Minibinder design against the Corynebacterium aquilae tail terminator

A strand phenylalanine, lying near an aspartate on a helix, marked the binding site on the tail terminator from Corynebacterium aquilae. The binder was an 82-residue minibinder that met this surface with two helices. All structures and binding effects here were computed and would need experiments to confirm them.

Target sequence: MTLGMRLVEQHFRTQHPGVMVTHKVPKPRPQTFVRIDQGAAQPVDLVIDRSLVIVQVYAPSLQAAFLLADELRTTMRSIDADCADVFGWVEQAGPQEWADPDLRDTARVQFTGHLYHDNRE

Starting binder: MSNAEELFELSKFKINKAADLQSRKFVQASAKLFRRVKGYFTPDQKRELIALAKEQLAAIPGPSPELRQAFEDLIQEIREAI

Predicted complex (target, then binder):
Amino acid sequence: MTLGMRLVEQHFRTQHPGVMVTHKVPKPRPQTFVRIDQGAAQPVDLVIDRSLVIVQVYAPSLQAAFLLADELRTTMRSIDADCADVFGWVEQAGPQEWADPDLRDTARVQFTGHLYHDNRE
Amino acid sequence: MSNAEELFELSKFKINKAADLQSRKFVQASAKLFRRVKGYFTPDQKRELIALAKEQLAAIPGPSPELRQAFEDLIQEIREAI
Repeated sequence: MTLGMRLVEQHFRTQHPGVMVTHKVPKPRPQTFVRIDQGAAQPVDLVIDRSLVIVQVYAPSLQAAFLLADELRTTMRSIDADCADVFGWVEQAGPQEWADPDLRDTARVQFTGHLYHDNRE
Repeated sequence: MSNAEELFELSKFKINKAADLQSRKFVQASAKLFRRVKGYFTPDQKRELIALAKEQLAAIPGPSPELRQAFEDLIQEIREAI
């Protein structure tokens, strides 16, 4: 699990303690959970990285997935104020349906953004 | 875009965000970024950040004293780094 994923996971767990947050699909799979993934990361100076963070919300219905995704999207707005190691969050794509072809009974909504964070371990 | 240019654009984004949210906390987050990256900025870029912060504060209708003070503190911190 990358540092950018860990920072987002920790922020979500702090702000949404009743929500299952993970980087893998759990087994057994809960009806509702949030998966955090990371695309490309690149340094913007010696100690700051910009990481593409991908947030995927799984829920029993599309309405439930969008509602939780909107809450988490709003929660990301505060990460740079609340986390010492985060310097910015710039949304790239807002919540949109992103069906998982392997999970036919589950809705999935995704949003993405760039996380500017300290790259120190 | 160079890394320095990207960090400058991020700095402007965060000042605008702090003003849009009318939030002392986000003004302080902008100061946190500035302290970290100010060495990449020219004096003219620092003056541009000051001008932006002043413009944004002026556009807020009836800011709280705490919010006003946070913007003034940010402006002074940037000025001292010139």

In the starting model, binder helix 1 ran from target V44 past Y116 and V90 to R77. Helix 2 ran back from target A81 across the phenylalanine, F87, to D45. Both helices reached the helical aspartate, D80. Each step altered the incumbent, the best binder up to that point, and was compared with it.

Step 1. A29K appeared detrimental to predicted binding. The small helix 2 alanine had rested on target A81. The lysine instead formed a salt bridge with target D80 and hydrogen bonds to the backbone of D80, C83 and V86. Meanwhile, binder K17 lost its bonds to target R77 and D80, and binder K25 its salt bridge with target D82. The new contacts seemed to come at the neighbours' expense.

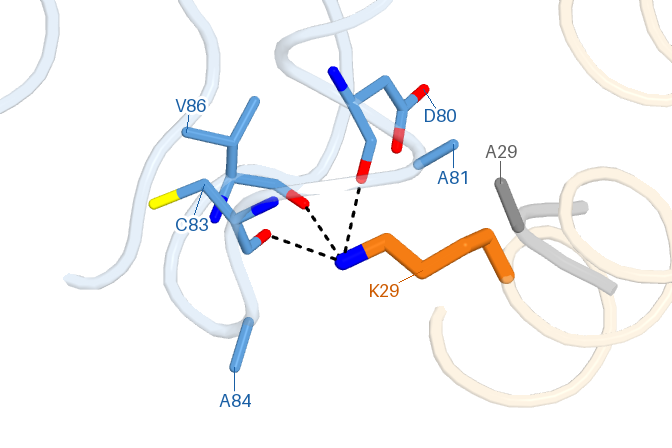
A29K beside target D80, A81, C83 and V86, with the old side chain gray, the new one orange and target residues blue. Here and below, any dashes link polar atoms that lie close in one sampled model; the discussion ignores those that don't recur across predictions.

Step 2. Introduced into the incumbent, L7F+Y40N produced a predicted loss in binding. On helix 1, the phenylalanine extended the leucine's contact with target V44 to D45 and I48. On helix 2, the shorter asparagine only grazed target D45, which the tyrosine had covered and hydrogen-bonded. Losing that bond was a plausible cause, although neither substitution was tested alone.

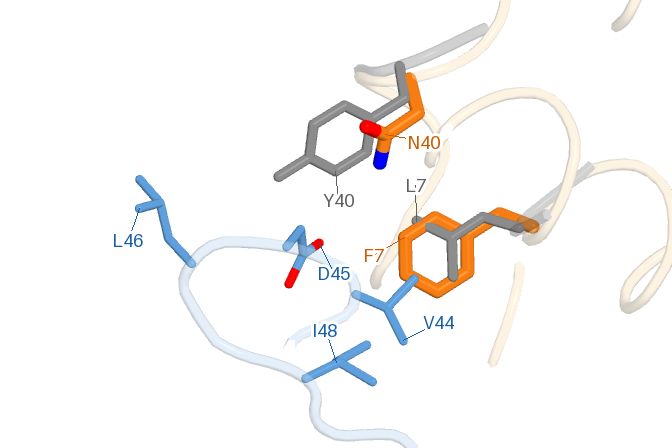
L7F+Y40N with target V44, D45 and I48.

Step 3. Predicted binding strength for the K32E variant seemed level with the incumbent's. The helix 2 lysine had lain against target F87 and hydrogen-bonded to the backbone of D80, C83 and V86. The glutamate held no lasting contact, and binder L7 came off target V44. Those backbone bonds apparently added little overall, perhaps because water could replace them.

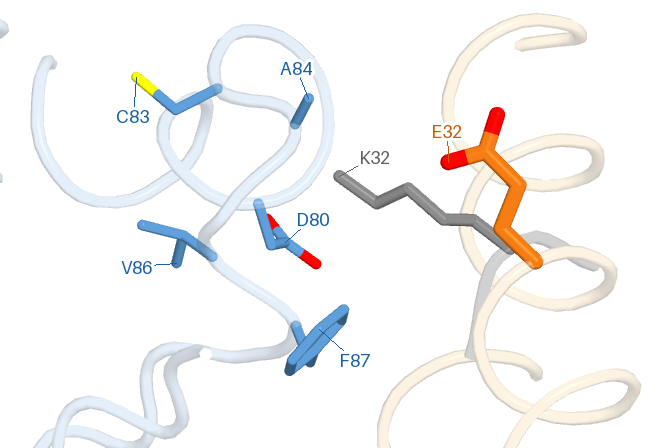
K32E with target D80, C83, V86 and F87.

Step 4. L10M appeared strongly detrimental to modelled binding. Like the leucine, the methionine sat against target Y116, but binder F13, a turn further along helix 1, lost target V90. A branched leucine may have fitted this hydrophobic patch better than a longer, more flexible chain, though the contacts only partly explained so large a drop.

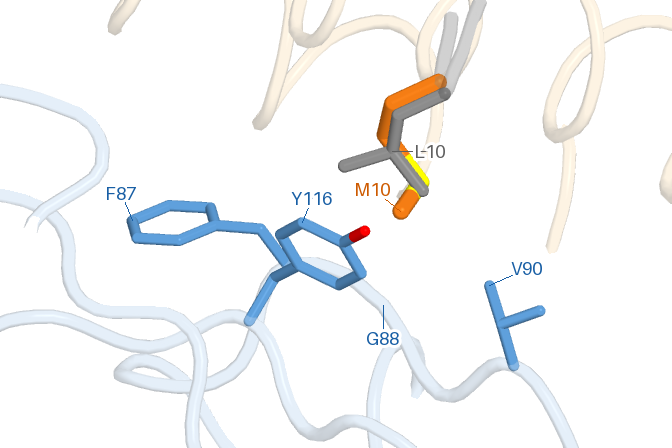
L10M with target F87, V90 and Y116.

Step 5. Introduced into the incumbent, K14W+F26V produced a large predicted loss, and the binder could not be placed reliably. Binder K14, on helix 1, had paired with target D80 and touched both the side chain and backbone of F87. Binder F26, on helix 2, had covered target R77, S78 and A81. Tryptophan may have crowded its site, or valine, a poor helix former, may have unsettled helix 2.

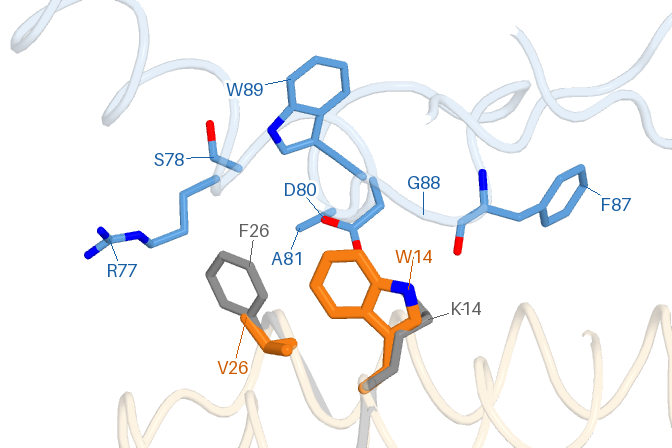
K14W+F26V laid onto the earlier design's pose, with target R77, S78, D80, A81 and F87.

Step 6. Computed binding for the V37K variant seemed weaker than for the incumbent. The helix 2 valine had only brushed target I48. The lysine leaned on I48 and formed a salt bridge with target D45, but binder Y40 lost its hydrogen bond to that aspartate. As in step 1, an added lysine apparently displaced an existing partner.

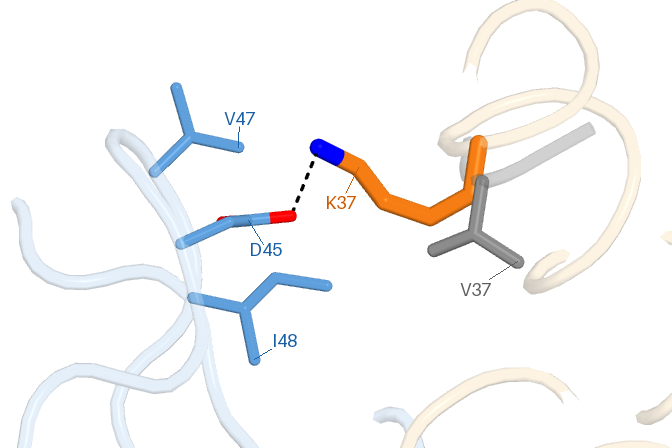
V37K with target D45, V47 and I48.

Step 7. K17N+A29Y appeared highly detrimental to predicted binding. Shortening binder K17 on helix 1 removed its salt bridge with target D80 and its contacts with R77. The tyrosine spread over target D80 and A81, while binder K25 lost target A81 and D82, and binder F26 lost target S78. Both the missing charge and the added bulk could have contributed.

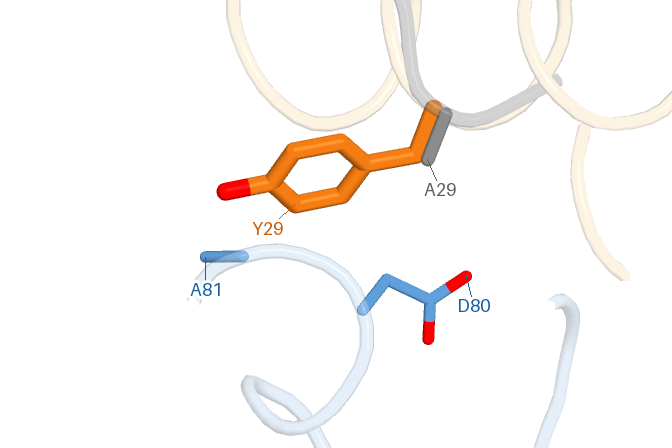
A29Y with target D80 and A81.

Step 8. Introduced into the incumbent, K32S+R36P produced a steep fall in predicted binding and left no dependable pose. Binder R36 had paired with target D45 and lain across V47, I48 and F87. Since step 3 had tolerated the loss of K32's contacts, suspicion fell on the proline, which both removed the arginine and could have kinked helix 2. It was not tested separately.

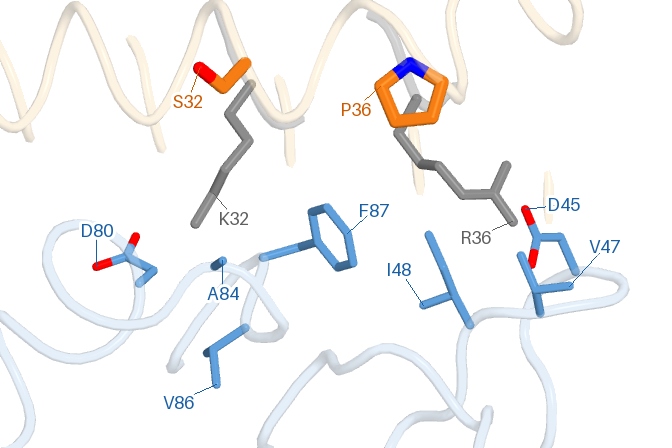
K32S+R36P laid onto the earlier design's pose, with target D45, V47, I48, D80 and F87.

Step 9. Predicted binding for the L10I+F26V variant seemed far weaker than for the incumbent, and its position on the target was uncertain. The leucine against target Y116 and the ring over target R77, S78 and A81 had both given way to beta-branched residues, which suit helices less well. Either might have been responsible.

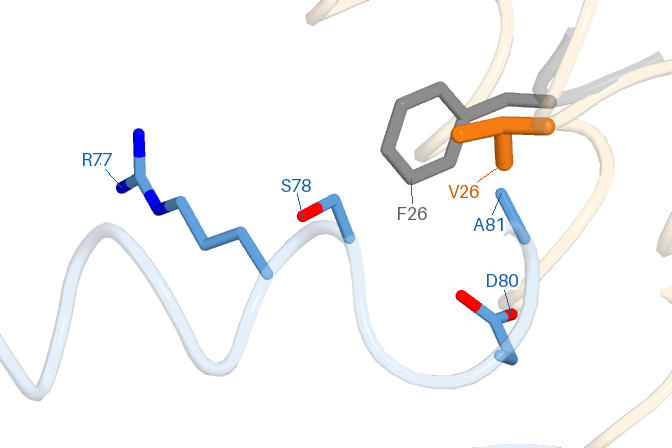
F26V with target R77, S78, D80 and A81.

Step 10. K25Y appeared detrimental to computed binding. The helix 2 lysine had rested on target A81 and formed a salt bridge with D82, whereas the neutral tyrosine scarcely reached A81. Binder R36 also came near the like charge of target R120. The acidic end of the target helix seemed to prefer a flexible, positive partner.

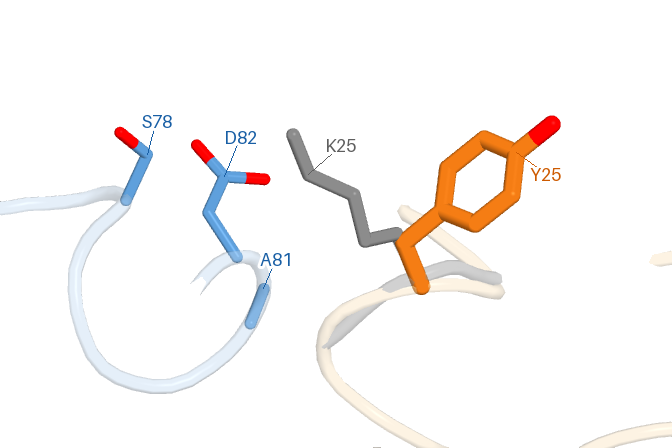
K25Y with target S78, A81 and D82.

Step 11. Introduced into the incumbent, L10S+K32Y produced a large predicted loss, with no trustworthy placement of the binder. Serine offered little hydrophobic surface to target Y116, and tyrosine put a rigid ring where the lysine had reached the target backbone around C83. The result fitted the sensitivity of binder position 10 in step 4, but the tyrosine could have shared the blame.

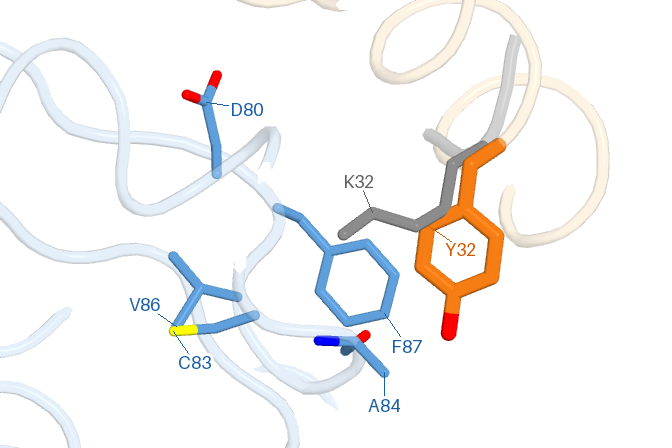
K32Y laid onto the earlier design's pose, with target D80, C83, V86 and F87.

Step 12. Modelled binding for the A29L variant seemed weaker than for the incumbent. Leucine touched target D80 as well as A81, but binder K17 again lost its bonds to target R77 and D80, and binder K14 came off target F87. A neutral residue thus disturbed K17 much as lysine had, suggesting that size was the problem at position 29.

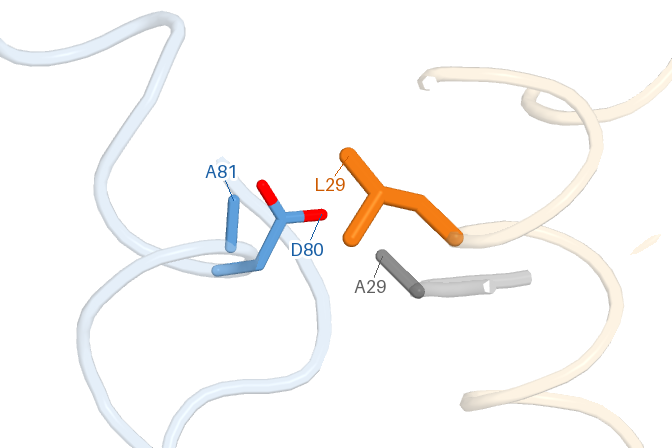
A29L with target D80 and A81.

Step 13. Y40H appeared beneficial to predicted binding and was carried forward. The histidine kept both the tyrosine's hydrogen bond to target D45 and its packing there, so the contacts did not explain the gain. A smaller, more polar ring may have suited this acidic loop while retaining the reach that asparagine had lacked.

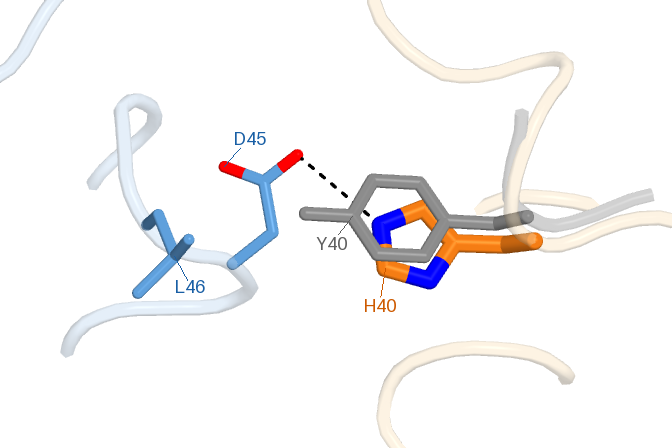
Y40H with target D45 and L46.

Step 14. Introduced into the incumbent, E6D+L7R produced a sharp drop in predicted binding, and the model settled on no reliable pose. Binder E6, on helix 1, had formed a salt bridge with target R50 and a hydrogen bond with Y116. Aspartate, one carbon shorter, may have missed these partners. Arginine also put a charge where leucine had met the nonpolar target V44, and the two effects could not be separated.

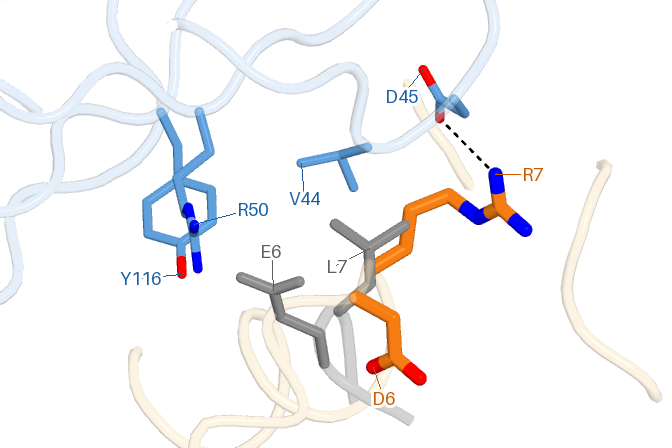
E6D+L7R with target V44, D45, R50 and Y116.

Step 15. Predicted binding for the K14P variant seemed about equal to the incumbent's, and the substitution was not kept. Proline gave up the lysine's bonds to target D80 and F87 and only skimmed D80, which binder A29 now touched. That even a helix breaker was tolerated suggested the lysine had contributed less than its contacts implied.

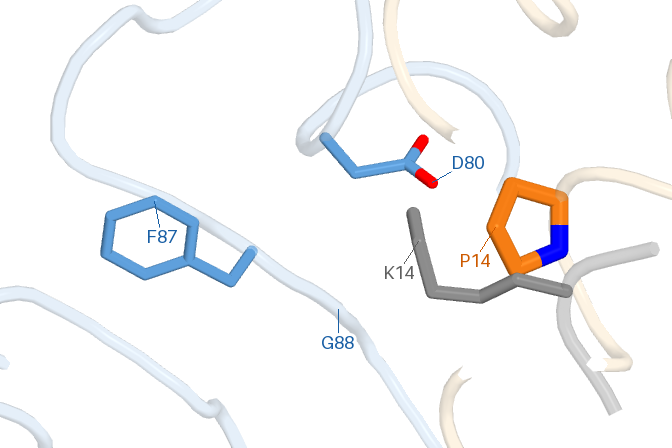
K14P with target D80, F87 and G88.

Step 16. K14T+A29L appeared severely detrimental to predicted binding. The threonine made only glancing contact with target F87, and the leucine lay on target D80 and F87 rather than A81. Binder K25 traded its salt bridge with target D82 for a backbone bond to A81, and binder F26 shifted from target R77 and S78 to D80. A29L had been unfavorable alone, and threonine may have compounded the poor fit.

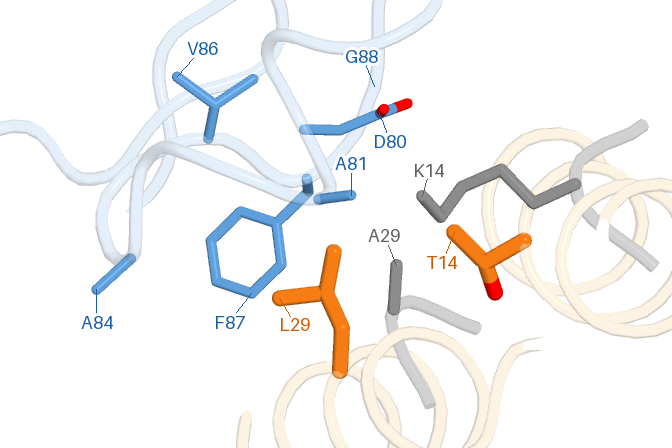
K14T+A29L with target D80, A81 and F87.

Step 17. Introduced into the incumbent, L10I+A29M produced a large loss in computed binding. Isoleucine touched target V90 as well as Y116, and methionine stayed on target A81. Binder N3 gained a hydrogen bond to target R50, and binder E6 gained bonds to target Q92 and H114. However, E6 no longer packed against R50, binder F13 left target V90, and binder K14 lost its backbone bond to target F87. The new bonds may have reflected a shifted helix 1 rather than a better fit.

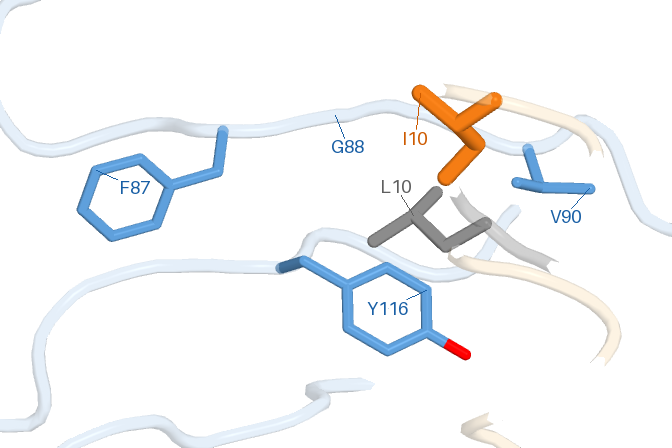
L10I with target F87, V90 and Y116.

Step 18. Predicted binding for the K14A variant seemed stronger than for the incumbent, and it joined Y40H. Alanine made no persistent target contact, giving up the lysine's interactions with D80 and F87, while binder A29 settled against target D80. Proline had allowed the same contact without a gain. Alanine may have relieved crowding while also supporting the helix better than proline or threonine.

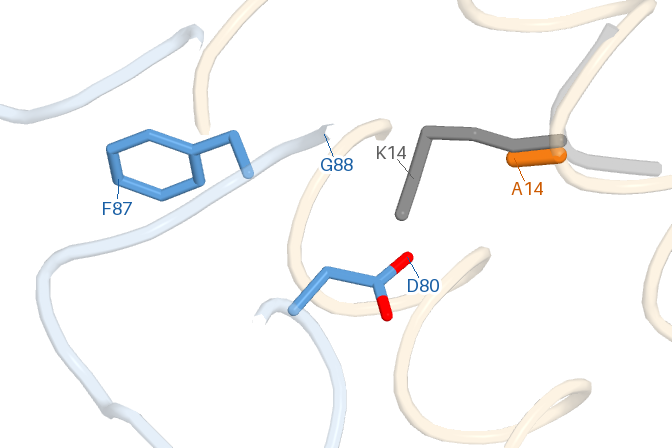
K14A with target D80, F87 and G88.

Step 19. F13L+F26D appeared beneficial to predicted binding, and both were kept. Leucine preserved the contact with target V90. Aspartate replaced the ring's packing with a hydrogen bond to target S78, despite lying near the like charge of D80. Binder K17 picked up packing on target R77, and binder K32 added a backbone bond to target A84. Position 26 evidently did not require an aromatic ring, although neither substitution could be credited alone.

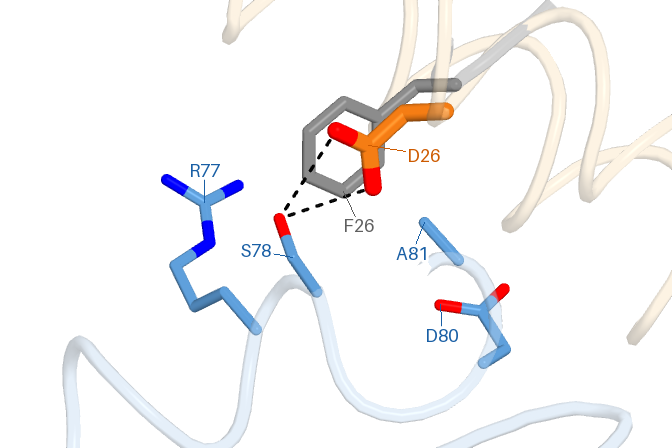
F26D with target R77, S78, D80 and A81.

The best design overall carried F13L+K14A+F26D+Y40H. It was predicted to bind far better than the start, and its interface was modelled with confidence.

Final binder: MSNAEELFELSKLAINKAADLQSRKDVQASAKLFRRVKGHFTPDQKRELIALAKEQLAAIPGPSPELRQAFEDLIQEIREAI

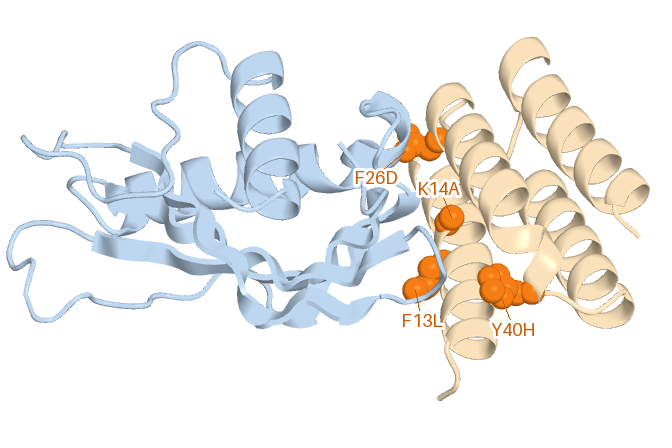
The final complex, with the target pale blue, the binder pale orange and side chains that differ from the start as orange spheres.

For this target, the predictions favored a hydrophobic centre bordered by well-placed polar groups. On binder helix 1, that meant leucine at 10 against target Y116 and a hydrophobic residue at 13 against V90. Binder E6 reached target R50 and Y116, while binder K17 spanned target R77 and D80, though neither was varied alone. In the final model, binder D20 and L21 also met target R77.

On helix 2, the predictions favored lysine at 25 for target D82 and histidine at 40 for target D45, and they accepted aspartate at 26 beside target S78. Binder L33 and R36 covered target F87, with the arginine finally pairing with D118 instead of D45. The backbone bonds of binder K32 seemed dispensable.

Alanine was favored at binder positions 14 and 29, both close to target D80. The changes to avoid, by these predictions, were replacing L10, enlarging A29, and adding lysines that competed for aspartates already engaged. Proline at 36 and valine at 26 also looked risky, but were seen only alongside other substitutions.